Designing a minibinder against a ChsH2 OB-fold domain protein

The binder covers a surface of β-strands and neighbouring loops on a ChsH2 C-terminal OB-fold domain-containing protein from Sporosarcina. All structures and binding outcomes here are computed, not measured.

Target: MQEQEVSSKGSVYSYTDIHIAPAEFAHLAPYTVVLVQLDEAKVKVTVRMNSEVSIGDAVDLDHVENGAYVYTK

Starting binder, 84 residues: QKKYSSDASYDPDNGKWKVTQKDKDGKEKEPVEFDAKSSSSVDSAAKEAKKEYKDVSEEFLEILALTLHGLANFGLGGYFVFFL

Computed backbone of the complex, before any changes:
């Protein structure tokens, strides 16, 4: 369950499609690393997404997996 | 002037990322290589990328370089926090 007092909601600022990943994550490739501008903070976070993204998409935290934040639309 | 997307592939044999930026029309820029293993500074990687991606903001290039370095060396699953 996501933390409502500190919003994880944001918008896609940029993204990078990972086609071949380092060994620890090679089995997950291909995936997308997304730079998310948080709505309520002056920070950007890098997260993973497994779905199609476009610049400006509204996104939010789905779950944490092995230390990685996984976002969805 | 922000870019719409990048594609990255890691080459484990030489420890480098090969990154291709596309503009809004889908035209590919010359690929840039980041040395993920031997880089002493993310600044060096950002400066090399800036030579090819002249119309991309320096802060985007720094964030990209940090993200790729973290993926290659620290096993991060695509998570970084950047302050601007």
């Amino acid at each position: 369950m996501q933390e409502q007092e500190v919003s994880s909601k944001g918008s896609v600022y940029s993204y990078t499609d990972i086609h071949i990943a380092p060994a620890e994550f090679a089995h997950l490739a291909p995936y997308t690393v997304v730079l998310v501008q948080l709505d309520e903070a002056k920070v950007k976070v890098t997260v993973r997404m497994n779905s199609e993204v476009s610049i400006g998409d509204a996104v939010d935290l789905d779950h944490v997996e092995n230390g990685a934040y996984v976002y969805t639309k | 002037q922000k870019k719409y997307s990048s594609d990255a592939s890691y080459d484990p044999d030489n420890g480098k990322w090969k990154v291709t930026q596309k503009d809004k029309d889908g035209k590919e820029k010359e690929p840039v290589e980041f040395d993920a293993k031997s880089s002493s500074s993310v600044d060096s990687a950002a400066k090399e990328a800036k030579k090819e991606y002249k119309d991309v903001s320096e802060e985007f290039l720094e964030i990209l370089a940090l993200t790729l370095h973290g993926l290659a060396n620290f096993g991060l699953g695509g998570y970084f926090v950047f302050f601007l």

Each candidate makes several swaps in the current lead, initially the starting binder, and is compared with it. Residues are the binder's unless labelled as the target's.

1. Would Y4R/S5Y/F60L/I63R change how the binder holds the target? Result: Yes, it is predicted to bind more weakly, and the lead stays. S5 in the first strand rests on target Y15, and I63 in the second helix on target L35. Burying arginine against leucine may be costly, but the candidate has no reliable pose to confirm this.

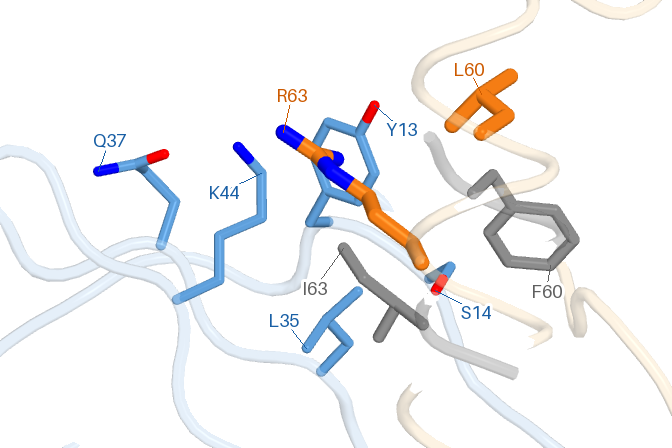
I63R and F60L, overlaid on the earlier pose near target Y13, S14 and L35, with old side chains gray, new ones orange and target residues blue. The close-ups each come from a single predicted structure, whose polar contacts are dashed; a bond that most other predictions lack is treated as absent in the text.

2. Should S9P/F60A/L71K/G77P be avoided? Result: Yes, predicted binding drops, and the set is discarded. In the lead, S9 lies against target I20 and helix residue L71 against target I18. The new placement is uncertain, though proline, lacking a backbone NH, could disturb the first strand.

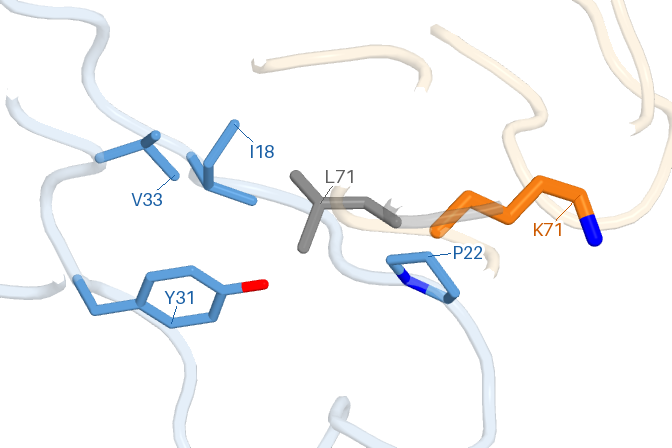
L71K near target I18, Y31 and V33.

3. Which way does K2P/A8V/S9F/W17M move binding? Result: Downward in the prediction, so the lead stands. A8 pairs its backbone with target D17 and H19, while W17 in the second strand covers target I18 and P22. Crowding the strand or losing the broad ring might hurt, but no dependable pose emerges.

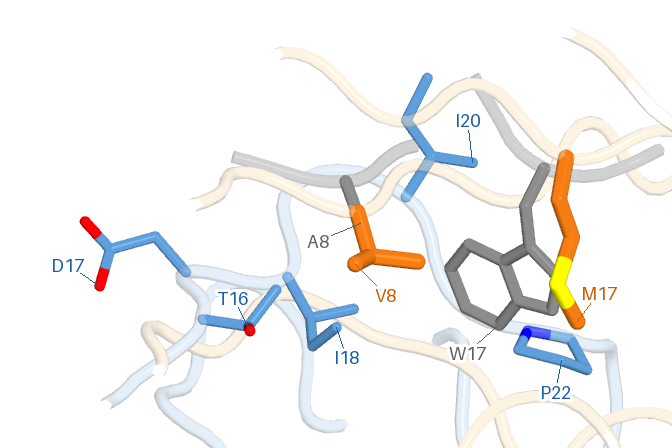
A8V and W17M, overlaid on the earlier pose near target D17, I18 and P22.

4. Does the binder attach better after Y4H/F60H/L71E? Result: No, it is expected to attach about as before, and the lead is unchanged. Both histidines only graze the target, and position 71 loses its hold on target I18. The pose shifts and E59 meets target Y13, perhaps offsetting that loss.

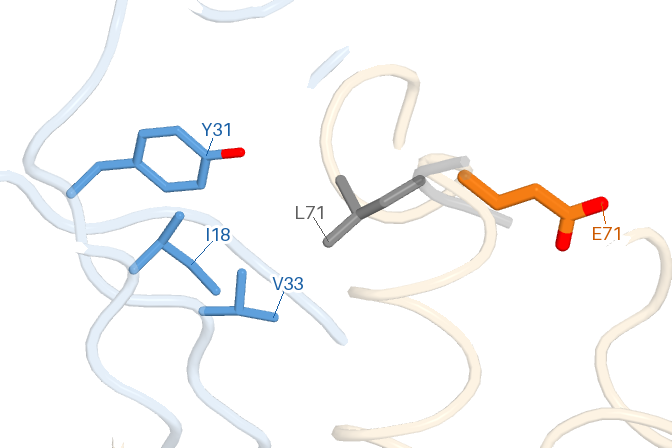
L71E near target I18, Y31 and V33.

5. Is T67M/Y79P/F80G a gain or a loss? Result: A predicted gain, and it becomes the current lead. In the second helix, T67 only brushes target V33, whereas the longer, nonpolar methionine settles against target T16 and V33. That plausibly outweighs losing Y79's contact with target Y69 and F80's backbone bond to target T46.

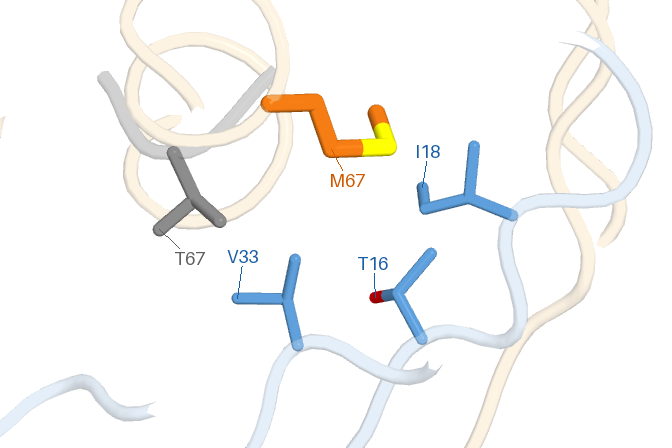
T67M near target T16, I18 and V33, with the old binder overlaid on the new pose.

6. Does Y10F/P12E/F82Y impair binding? Result: No, predicted binding is about the same, and the swaps are not kept. F10 repeats tyrosine's backbone bond to target I20 and its packing against target A21 and P22. E12 gains a hydrogen bond to target A23 and Y82 a backbone bond to target K44, without evident benefit.

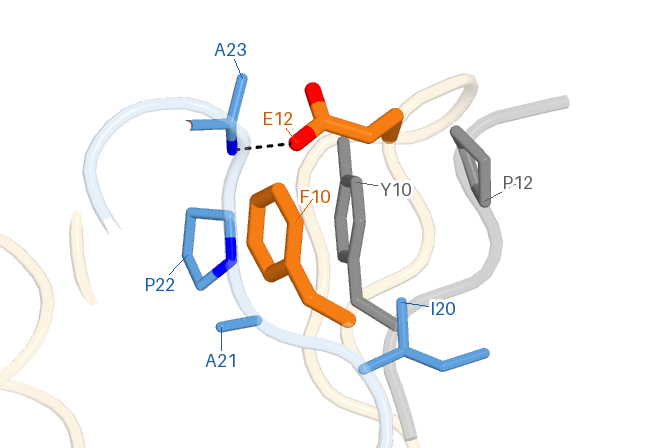
Y10F and P12E near target I20, A21, P22 and A23.

7. Would Y10F/K22R/A36R/L76A make a difference? Result: Yes, modelled binding is far stronger, and this takes the lead. Two previously idle loop positions engage: R36 lies on target P22 and forms a salt bridge with target E24, while A76 nestles against target F25 and Y31. Alanine may fit where leucine cannot. F10 keeps the old contacts and R22 has no steady partner, so the loops are the likelier explanation.

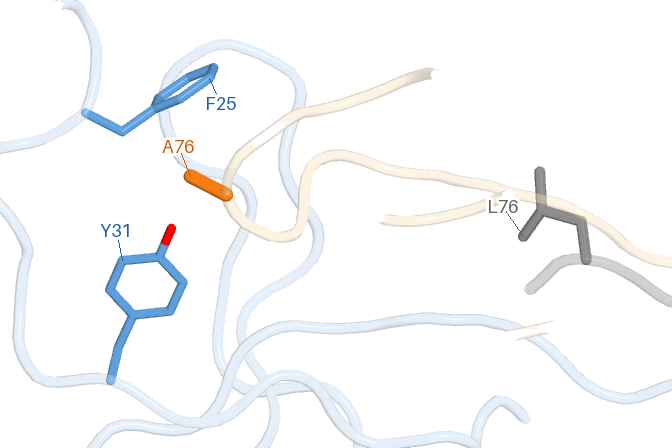
L76A near target F25 and Y31, with the old binder overlaid on the new pose.

8. Should D7K/F10Y/G75V/L84Y be avoided? Result: Yes, predicted binding drops sharply, and the lead stays. K7 loses aspartate's hydrogen bond to target H19, while Y10 preserves its contacts. V75 reaches target F25 and Y84 target S7, but the pose shifts, breaking Y4's bond to target S14 and I63's contact with target Y13. The added bulk may displace the binder.

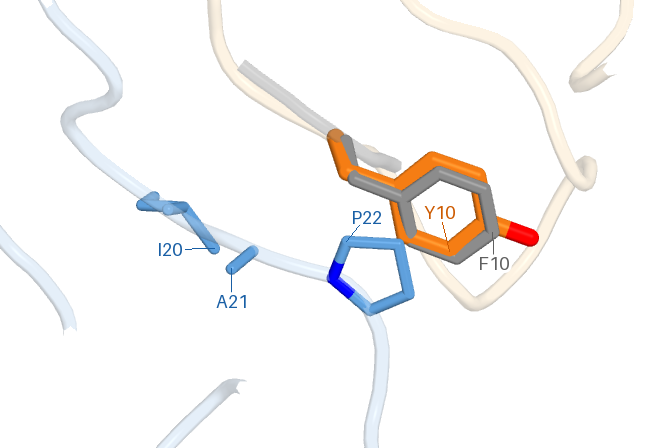
F10Y near target I20, A21 and P22.

9. Which way does D7T/G70E/F82Y/F83H move binding? Result: Upward in the prediction, and it becomes the current lead. T7 still touches target H19 but removes a negative charge beside target D17, which now forms a salt bridge with R22. Where G70 makes no steady contact, E70 reaches from the helix to target V33 and T46, hydrogen-bonding to the latter. Y82 pairs with target K44's backbone and H83 rests on target V43. Any of these may contribute.

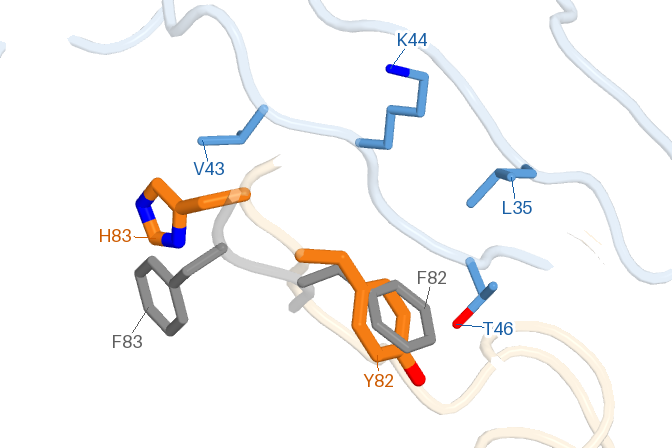
F82Y and F83H near target V43, K44 and T46.

10. Does the binder attach better after A8R/F10K/M67I/Y82N? Result: No, it is predicted to attach far less well, and the set is dropped. In the lead, A8, F10 and Y82 pair with the target's backbone, and M67 touches target Y15, T16 and V33. Long charged side chains may disrupt the first strand's fit, but without a trustworthy pose this is conjecture.

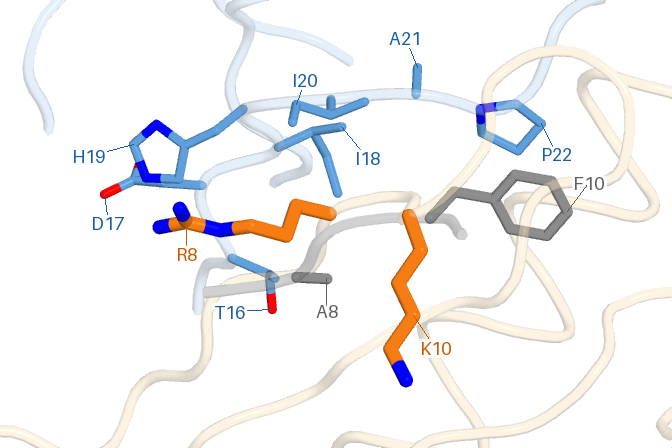
A8R and F10K near target D17, H19, I20 and P22.

11. Is S9D/K18I/I63V a gain or a loss? Result: A large predicted loss, so the lead holds. The shorter V63 no longer reaches target L35, and I18 stays off the interface. D9 adds hydrogen bonds to target H19 and I20, yet T7 and A8 lose their hold on target H19. Poorer packing and strand pairing probably outweigh the new bonds.

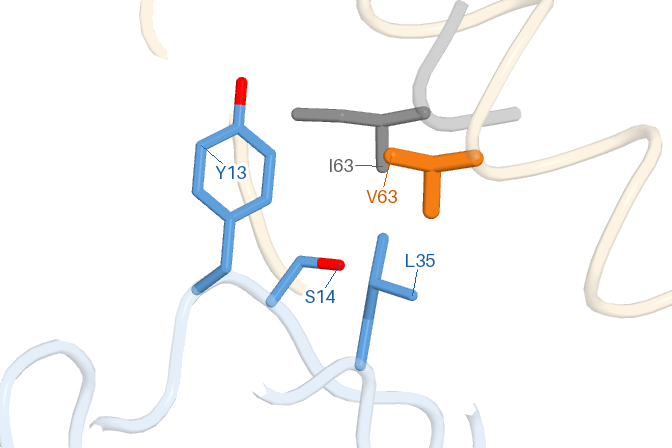
I63V near target Y13, S14 and L35.

12. Does F10Y/E70Q/P79E/Y82L impair binding? Result: Yes, severely in the prediction, and it is set aside. Y10 keeps its contacts, and Q70 retains the bond to target T46 while moving from target V33 to L35. E79 leaves target Y69, and L82 trades backbone pairing with target K44 for contact with target V45. R22's salt bridge also goes, suggesting widespread loosening.

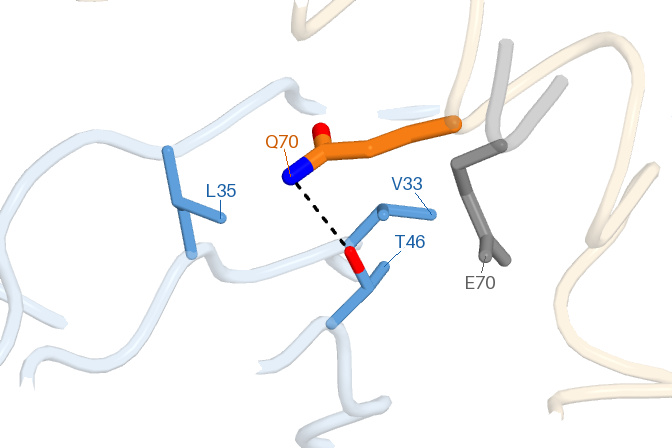
E70Q near target V33, L35 and T46.

13. Would Y4H/S9T/I63Y/L84F make a difference? Result: Yes, modelled binding is far weaker, and the lead remains. T9 and F84 keep their partners, and position 4 moves its backbone bond from target S14 to Y15. Y63 touches target S14 but loses target Y13 and L35, so the ring may fit worse than isoleucine.

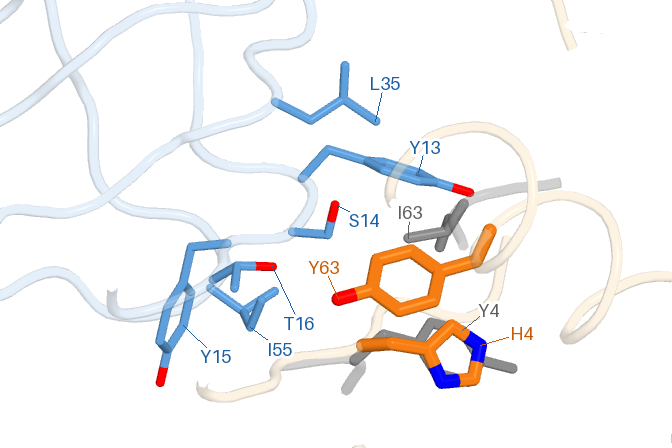
Y4H and I63Y near target Y13, S14, Y15 and L35.

14. Should K3R/T7R/Y82L/L84H be avoided? Result: Yes, predicted binding falls steeply, and none is kept. R3 and R7 still touch target I55 and H19, respectively. L82 and H84 both let go of target K44, and G77 loses its backbone bond to target Y69, suggesting that the binder's C-terminal stretch loosens.

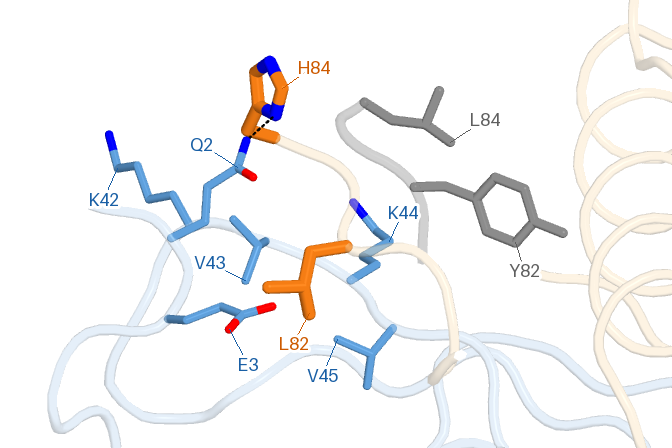
Y82L and L84H near target K42, K44 and V45, with the old binder overlaid on the new pose.

15. Which way does T7D/M67T/A76L/Y82F move binding? Result: Far downward in the prediction, leaving the lead in place. These reversions put a negative charge back beside target D17 and cost position 67 its contacts with target Y15 and V33. Neither L76 nor F82 steadily touches the target. This supports the earlier choices as a group.

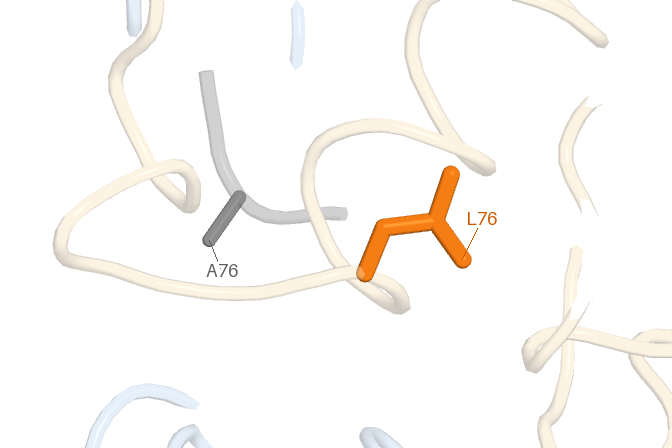
A76L, with the old binder overlaid on the new pose and no target residue close enough to draw.

16. Does the binder attach better after R22S/R36Q/E59Q/V81P? Result: No, it is expected to attach far less well, and the set is dropped. Q59 keeps the hydrogen bond to target Y13, but neutral S22 and Q36 forfeit the salt bridges to target D17 and E24. P81 loses valine's contact with target V45 and may also distort the fourth strand.

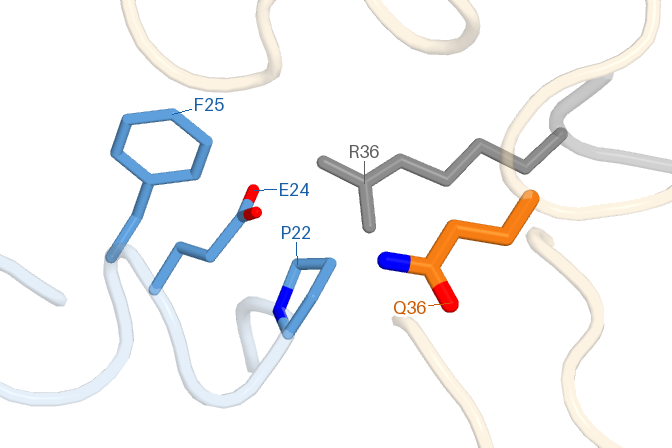
R36Q near target P22, E24 and F25.

17. Is S6A/L71I/A76G/G77R a gain or a loss? Result: A large predicted loss, and the lead stays. A6 keeps its strand pairing but lacks serine's hydrogen bond to target T16. G76 loses target F25 and Y31, and R77 trades backbone pairing with target Y69 for contacts with target N66 and A68. These losses apparently outweigh I71's closer packing against target T16 and I18.

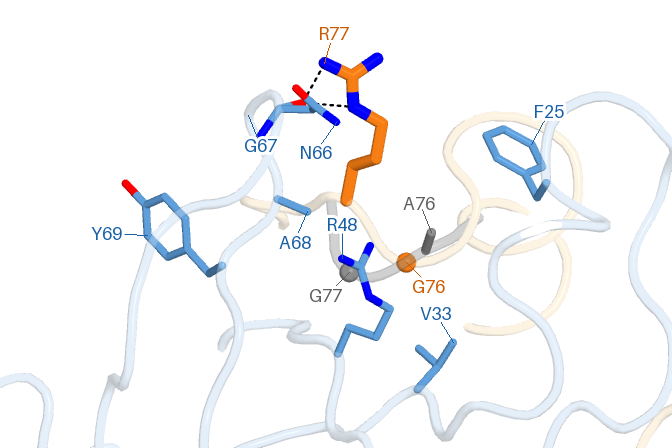
G77R and A76G near target F25, N66, A68 and Y69.

The best design is candidate 9, which also carries the swaps of candidates 5 and 7. It has a confidently modelled interface and is predicted to bind far better than the start.

Final binder: QKKYSSTASFDPDNGKWKVTQRDKDGKEKEPVEFDRKSSSSVDSAAKEAKKEYKDVSEEFLEILALMLHELANFGAGGPGVYHL

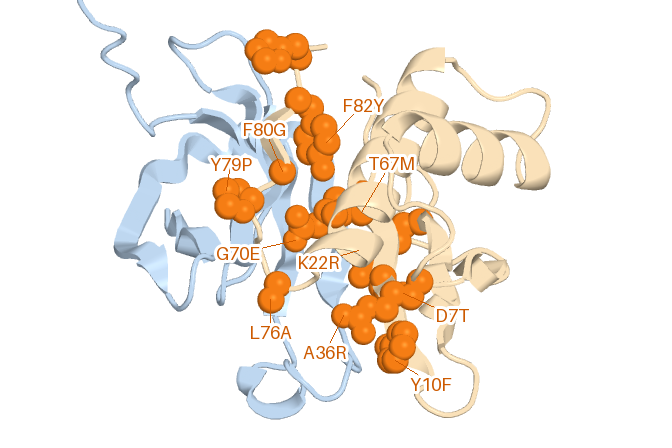
The final complex, with the target pale blue, the binder pale orange and side chains that differ from the start as orange spheres.

What does this target want? Since no swap is tested alone, preferences are inferred. The predictions favor backbone pairing on two fronts: binder positions 6, 8 and 10 along target Y15 to I20, and 80 and 82 along target T46 and K44. Between them, they favor nonpolar I63 and M67 against target L35 and V33, with E70 reaching target T46. Aromatic F10 and W17 cover target P22, and small A76 fits against target F25 and Y31, with G77 pairing beside it. Arginines at 22 and 36 complement target D17 and E24, with neutral threonine at 7.

The predictions disfavor sets that put proline in the pairing strands, long charged side chains at 8 and 10, leucine at 82, or replacements for I63, M67 or A76. Extra hydrogen bonds appear to offer little when existing packing and strand pairing are lost.